The target is a class I SAM-dependent methyltransferase from Mycoplasmatota.

Target sequence: MNDEYLKLKDFWNNHFKDSKSDEVLGKWVEDENFNRTVKKYIKEGSKVLEFGSGRGWGLIELGYTVNIEEGIGIDQSINAVNTCNQTIEASKIKNLKFIVGDENTLDNYIDYFDAVLTVNTFDVITDEALENVILSCKKVLKNDGYLLVSINPDFPLSFFEEKGFQIKNDCIYRDNIFRSNNKTNDEWIEYLSQHFEFIEFVTFALSEMEKTYPRRMFVFKKV

Starting minibinder sequence: GILELANQAIDLLEEMKKGVPEDTQDAIDDVIEALEKFMDKFIEKGEDTGNKQVKEKFADFLGEMNFLHLNYEVDEDLVRKVDSKAKQISRLLN

All structures and binding effects described here, however plausible, are computed rather than measured.

The first step, Gly63Asp/Leu68Ala in binder helix 3, is predicted to be deleterious. Asp63 hydrogen-bonds to target Thr212, which glycine only grazes, but the binder's Ala59 loses its bond to that residue, and Ala68 gives up leucine's contact with target Lys163. The starting design remains the template.

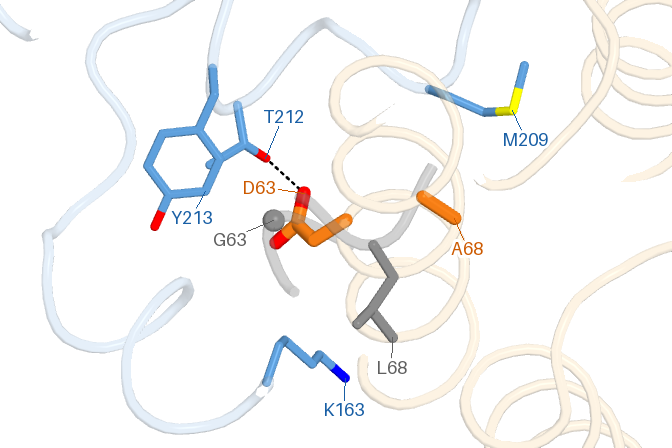
Gly63Asp/Leu68Ala near target Lys163, Met209, Thr212 and Tyr213, with old side chains gray, new ones orange and target residues blue. Dashes in these pictures mark polar contacts in a single prediction; some don't hold up in repeat predictions, and the text doesn't count them.

With Phe67Glu/Asp83Ala, predicted binding is much weaker, and no reliable pose emerges. In the template, Phe67 of helix 3 nestles among target Phe155, Phe159, Phe160, Lys163 and Phe165, while Asp83 of helix 4 hydrogen-bonds to the backbone of target Glu208 and Met209. A carboxylate probably suits the aromatic pocket poorly, and alanine's side chain cannot accept hydrogen bonds.

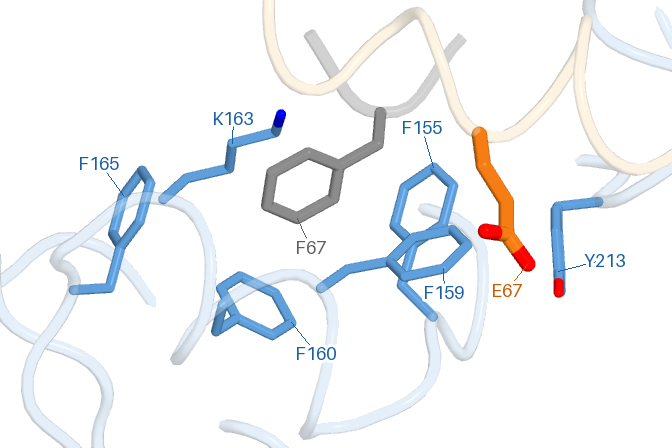
Phe67Glu, overlaid on the template's pose, among target Phe155, Phe159, Phe160 and Phe165.

Leu68Met/Asp83Val is predicted to be strongly deleterious, again leaving the binder's placement uncertain. Methionine is a mild replacement for the leucine beside target Lys163, so suspicion falls on valine, which cannot reproduce aspartate's bonds to the target backbone.

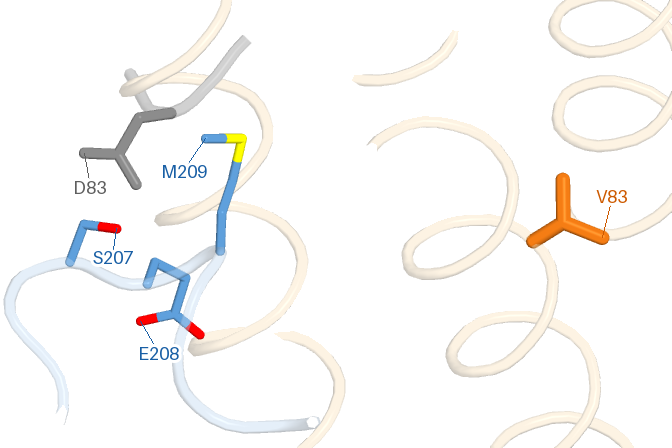
Asp83Val, overlaid on the template's pose, beside target Ser207, Glu208 and Met209.

Predicted binding is far weaker for Phe67Met/Tyr72Glu/Asp83Met, which yields no dependable complex. The mutations remove the ring in the target's phenylalanine pocket, the loop tyrosine lying against target Trp12 and His15, and the backbone-binding carboxylate. Their separate costs are unknown.

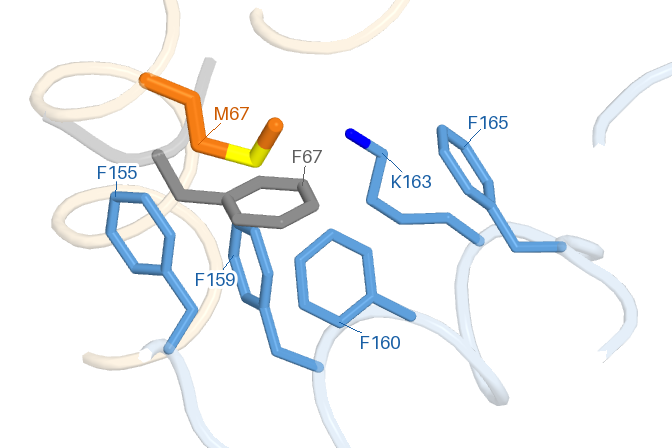
Phe67Met among target Phe155, Phe159, Phe160, Lys163 and Phe165.

The next step, Leu62Phe/Glu76Ile, is predicted to be highly deleterious. Phe62 in helix 3 still touches target Met209, but isoleucine in helix 4 forfeits glutamate's salt bridge to target Arg55. The pose shifts, perhaps to accommodate the ring, bringing binder Glu64 near the like charge of target Glu162.

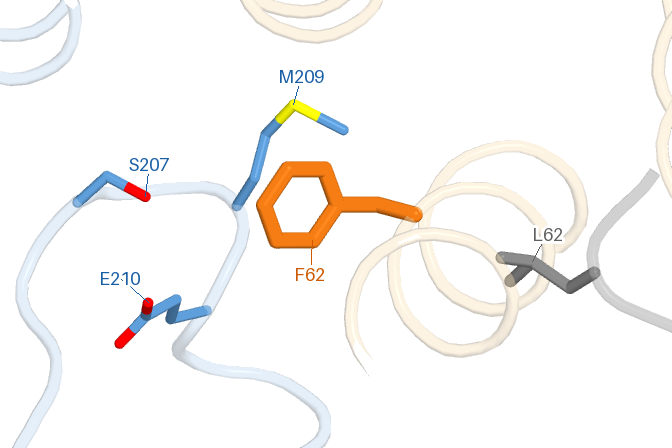
Leu62Phe near target Ser207, Met209 and Glu210, with the old binder overlaid on the new pose.

Gly63Leu/Phe67Ile makes predicted binding much weaker, with no credible pose. Leucine may crowd the space by target Phe159, Thr212 and Tyr213, and isoleucine, although hydrophobic, lacks the flat face that phenylalanine offers the target's rings. The loss occurs with binder Asp83 intact.

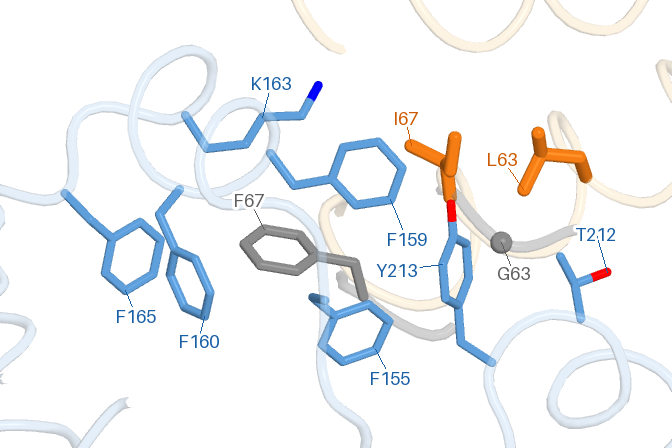
Gly63Leu/Phe67Ile, overlaid on the template's pose, near target Phe155, Phe159, Phe160, Thr212 and Tyr213.

Tyr72Gln/Val79Ala/Ser90Arg is predicted to be neutral. Glutamine preserves the loop's contacts with target Trp12 and His15 and adds Phe11. In helix 4, Ala79 largely lets go of target Met209, while Arg90 replaces a hydrogen bond to target Glu208 with a salt bridge. Gains and losses may cancel, and the template stays.

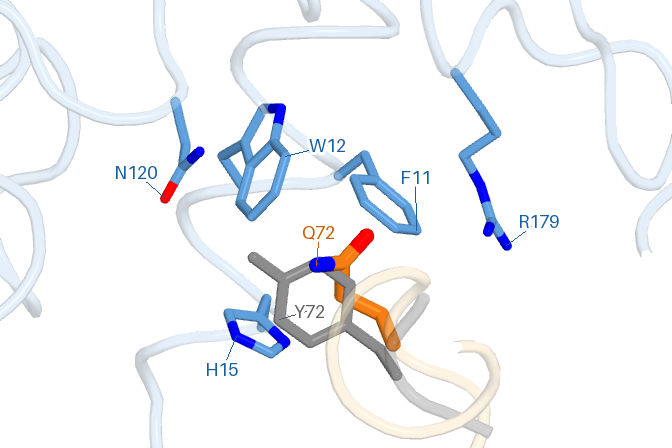
Tyr72Gln beside target Phe11, Trp12 and His15.

For Leu68Asn/Asp83Thr, predicted binding is far weaker and the pose is unresolved. Asparagine offers less nonpolar surface to target Lys163, and threonine's hydroxyl may be a poor substitute for a carboxylate that engages two target backbone positions.

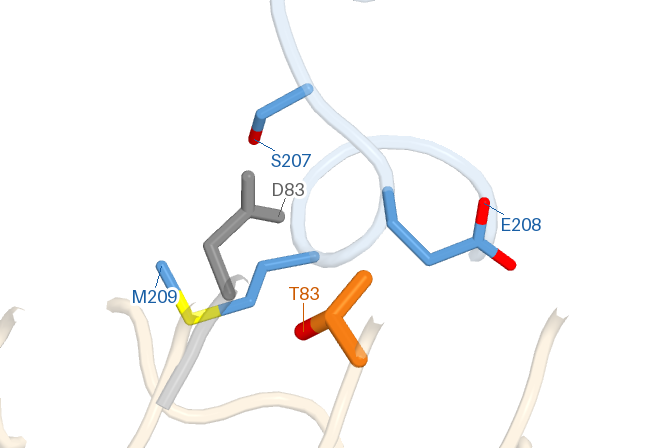
Asp83Thr, overlaid on the template's pose, beside target Ser207, Glu208 and Met209.

Met65Phe/Ser90Lys is predicted to be beneficial and becomes the template. Phe65 in helix 3 rests on target Met209, as methionine does, and Lys90 lies against target Glu208 in place of serine's hydrogen bond. Elsewhere, binder Asp23 switches its salt bridge from target Lys163 to Arg174, and binder Asp30 takes over Lys163. Broader packing or these new pairings could explain the gain.

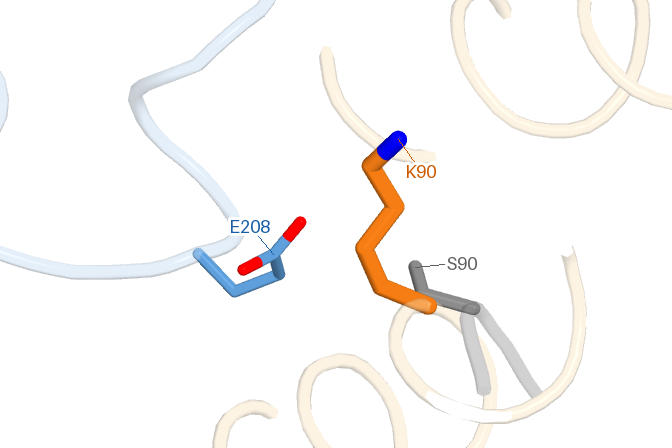
Ser90Lys beside target Glu208.

Predicted binding is weaker with Gly63Ala/His69Phe/Leu70Phe, all in helix 3. Ala63 settles against target Phe159, Thr212 and Tyr213, and Phe70 extends leucine's contacts with target Pro153 and Phe155 to Asn152, Glu210 and Arg215. However, Phe69 loses histidine's contact with target Met209, and both newly acquired salt bridges disappear. A ring at position 70 may also be ill-matched to its charged neighbors.

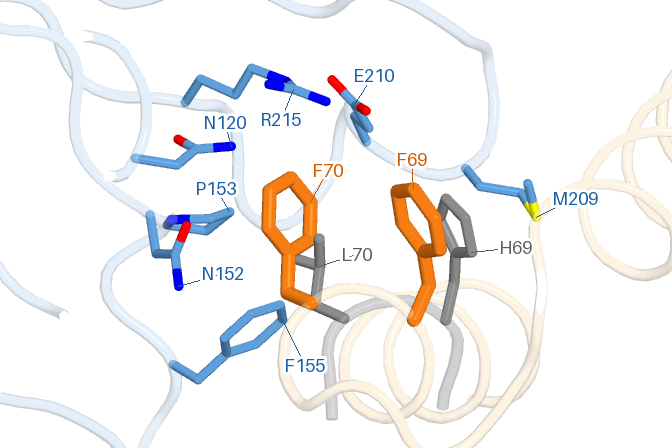
His69Phe/Leu70Phe near target Pro153, Phe155, Met209, Glu210 and Arg215.

Asp23Glu/Leu70Lys/Asn71Tyr gives stronger predicted binding and is carried forward. Glu23 in helix 2 keeps the bridge to target Arg174, though it approaches target Asp175. Lys70 retains the packing on target Pro153 and Phe155 and pairs with Glu210, despite nearby Arg215, so its hydrocarbon stem and charged tip seem to suit this mixed surface. Tyr71 in helix 3 reaches beyond asparagine's partner, target Phe165, to Phe155 and Phe160, and hydrogen-bonds to Ser180. No mutation can be credited alone.

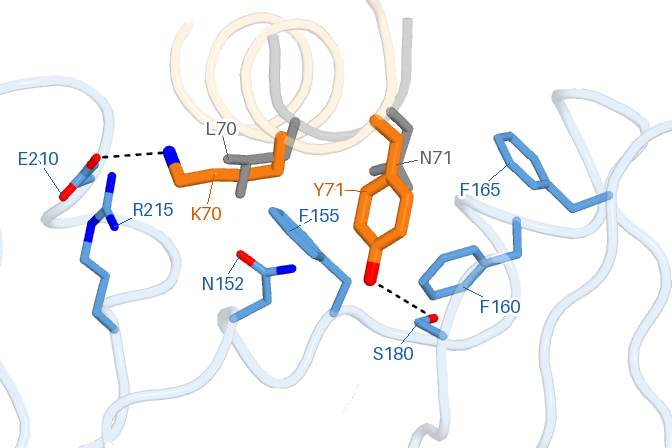
Leu70Lys/Asn71Tyr among target Phe155, Phe160, Phe165, Ser180, Glu210 and Arg215.

The step Leu62Ala/Lys87His is predicted to be deleterious. Alanine keeps contact with target Met209 but no longer reaches Thr212. Histidine in helix 4 loses lysine's salt bridge to target Glu30 and most of its contact with Glu208. Binder Asn66 and His69 also leave target Met209, suggesting a looser fit there.

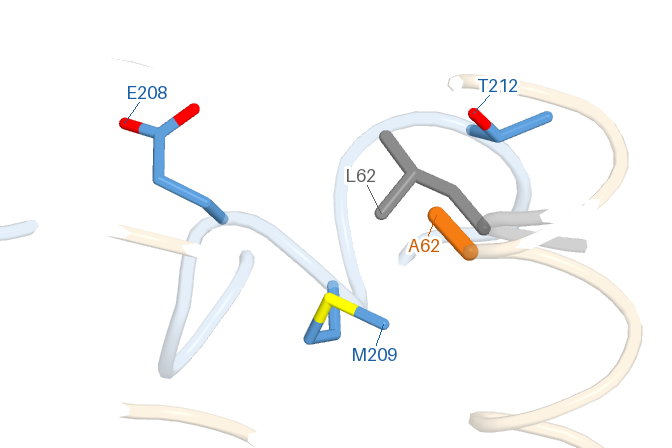
Leu62Ala near target Glu208, Met209 and Thr212.

Glu23Tyr/Ala59Ile/Lys70Pro leaves predicted binding much weaker. Tyr23 touches target Arg174 without a salt bridge, and Ile59 in helix 3, like alanine, hardly meets target Thr212. Pro70 retains only target Phe155, losing the charge pair with Glu210, and, lacking an amide hydrogen, may disturb the helix.

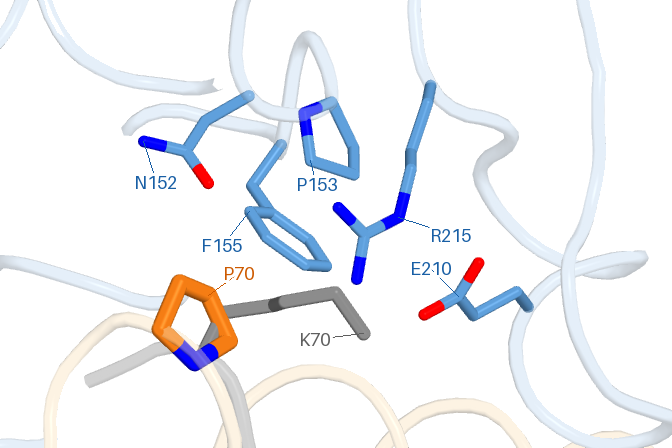
Lys70Pro near target Pro153, Phe155, Glu210 and Arg215.

Phe67Ile/Asp83Glu is predicted to be severely deleterious, and no trustworthy pose is found. Hydrophobicity is preserved at the phenylalanine pocket and charge at the target's Glu208 and Met209 backbone, so shape or reach probably matters at one or both sites.

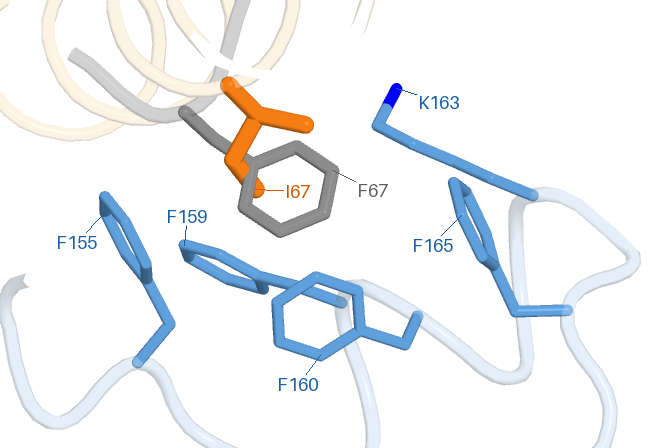
Phe67Ile among target Phe155, Phe159, Phe160, Lys163 and Phe165.

Predicted binding is stronger with Ala59Glu/Gly63Ala, which becomes the template. Glu59 only skims target Thr212, whereas the methyl of Ala63 fills space against target Phe159, Thr212 and Tyr213. Alanine also favors helices more than glycine does. It is the likelier contributor, although it is never tested alone and also appears in the weaker variant containing Phe69 and Phe70.

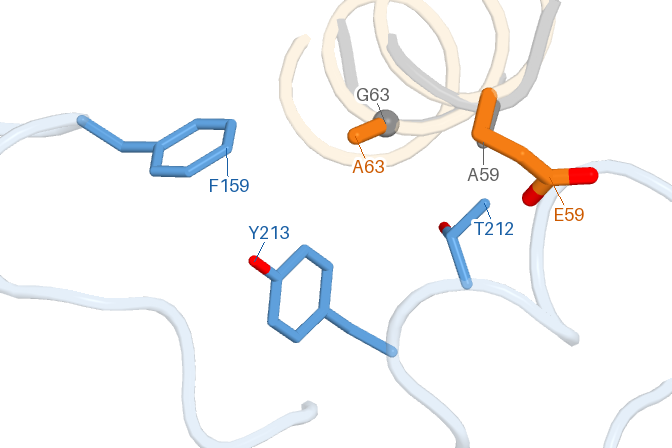
Ala59Glu/Gly63Ala near target Phe159, Thr212 and Tyr213.

Glu73Asn/Lys87Thr leaves predicted binding essentially unchanged and is not adopted. Asn73 in the loop still touches target His15 without glutamate's hydrogen bond, and position 87 has little contact with target Glu208 before or after. Both positions appear peripheral in this template.

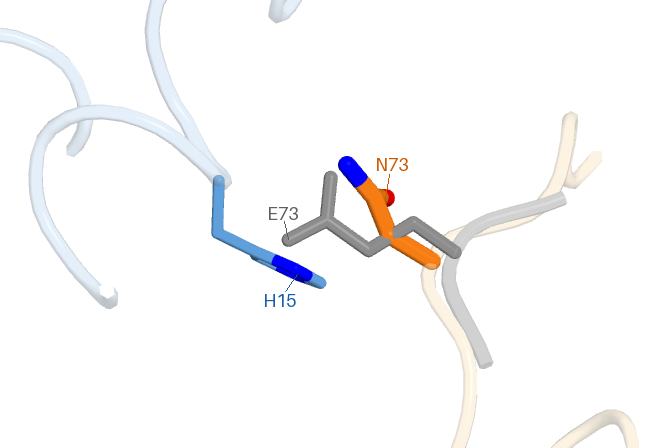
Glu73Asn beside target His15.

Asn66Val/Lys90Arg is predicted to be deleterious. Arg90 preserves lysine's packing and salt bridge with target Glu208. Val66 in helix 3 still fits against target Phe155, Met209 and Glu210, but loses asparagine's hydrogen bonds to Thr212 and the backbone of Met209 and Tyr213, which is the more probable cause.

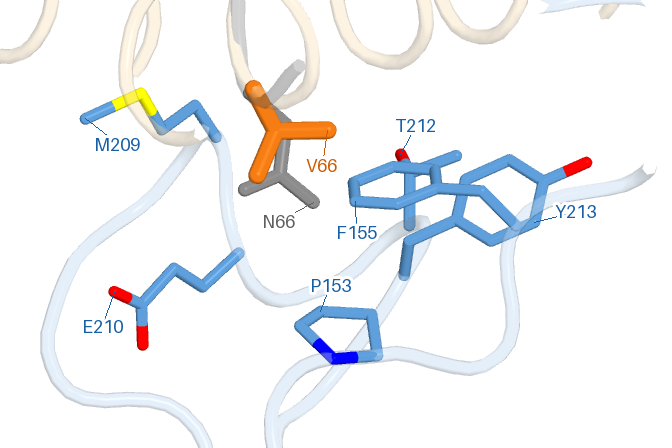
Asn66Val among target Phe155, Met209, Glu210, Thr212 and Tyr213.

The best design is therefore the template carrying Asp23Glu/Ala59Glu/Gly63Ala/Met65Phe/Leu70Lys/Asn71Tyr/Ser90Lys. Its interface is confidently modelled, and its predicted binding is far stronger than that of the starting design.

Final sequence: GILELANQAIDLLEEMKKGVPEETQDAIDDVIEALEKFMDKFIEKGEDTGNKQVKEKFEDFLAEFNFLHKYYEVDEDLVRKVDSKAKQIKRLLN

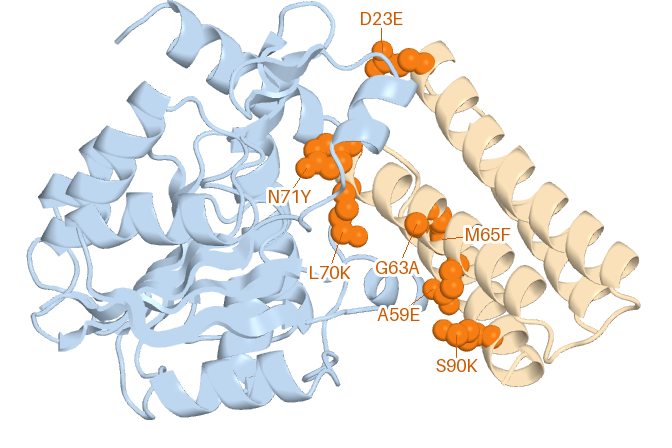
The whole final complex, with the target pale blue, the binder pale orange and side chains that differ from the start as orange spheres.

The predictions favor a binder that presents aromatic rings, Phe67 and Tyr71, to the target's phenylalanine cluster, and short hydrogen-bonding side chains, Asn66 and Asp83, to the target backbone at Glu208, Met209 and Tyr213. Every variant replacing binder Phe67 or Asp83 lacks a reliable pose, although neither is mutated alone. Around these anchors, the favored binder has a small alanine at 63 and Leu62, Phe65 and His69 against target Met209. Its charges complement the target's: Lys70 with Glu210, Lys90 with Glu208, Glu23 with Arg174, and Asp30 with Lys163. Binder positions 72 and 73 appear more tolerant. The same predictions discourage bulk or charge at 63, a much larger or smaller residue at 62, proline or phenylalanine at 70, and trading hydrogen bonds to the target backbone for hydrophobic contact.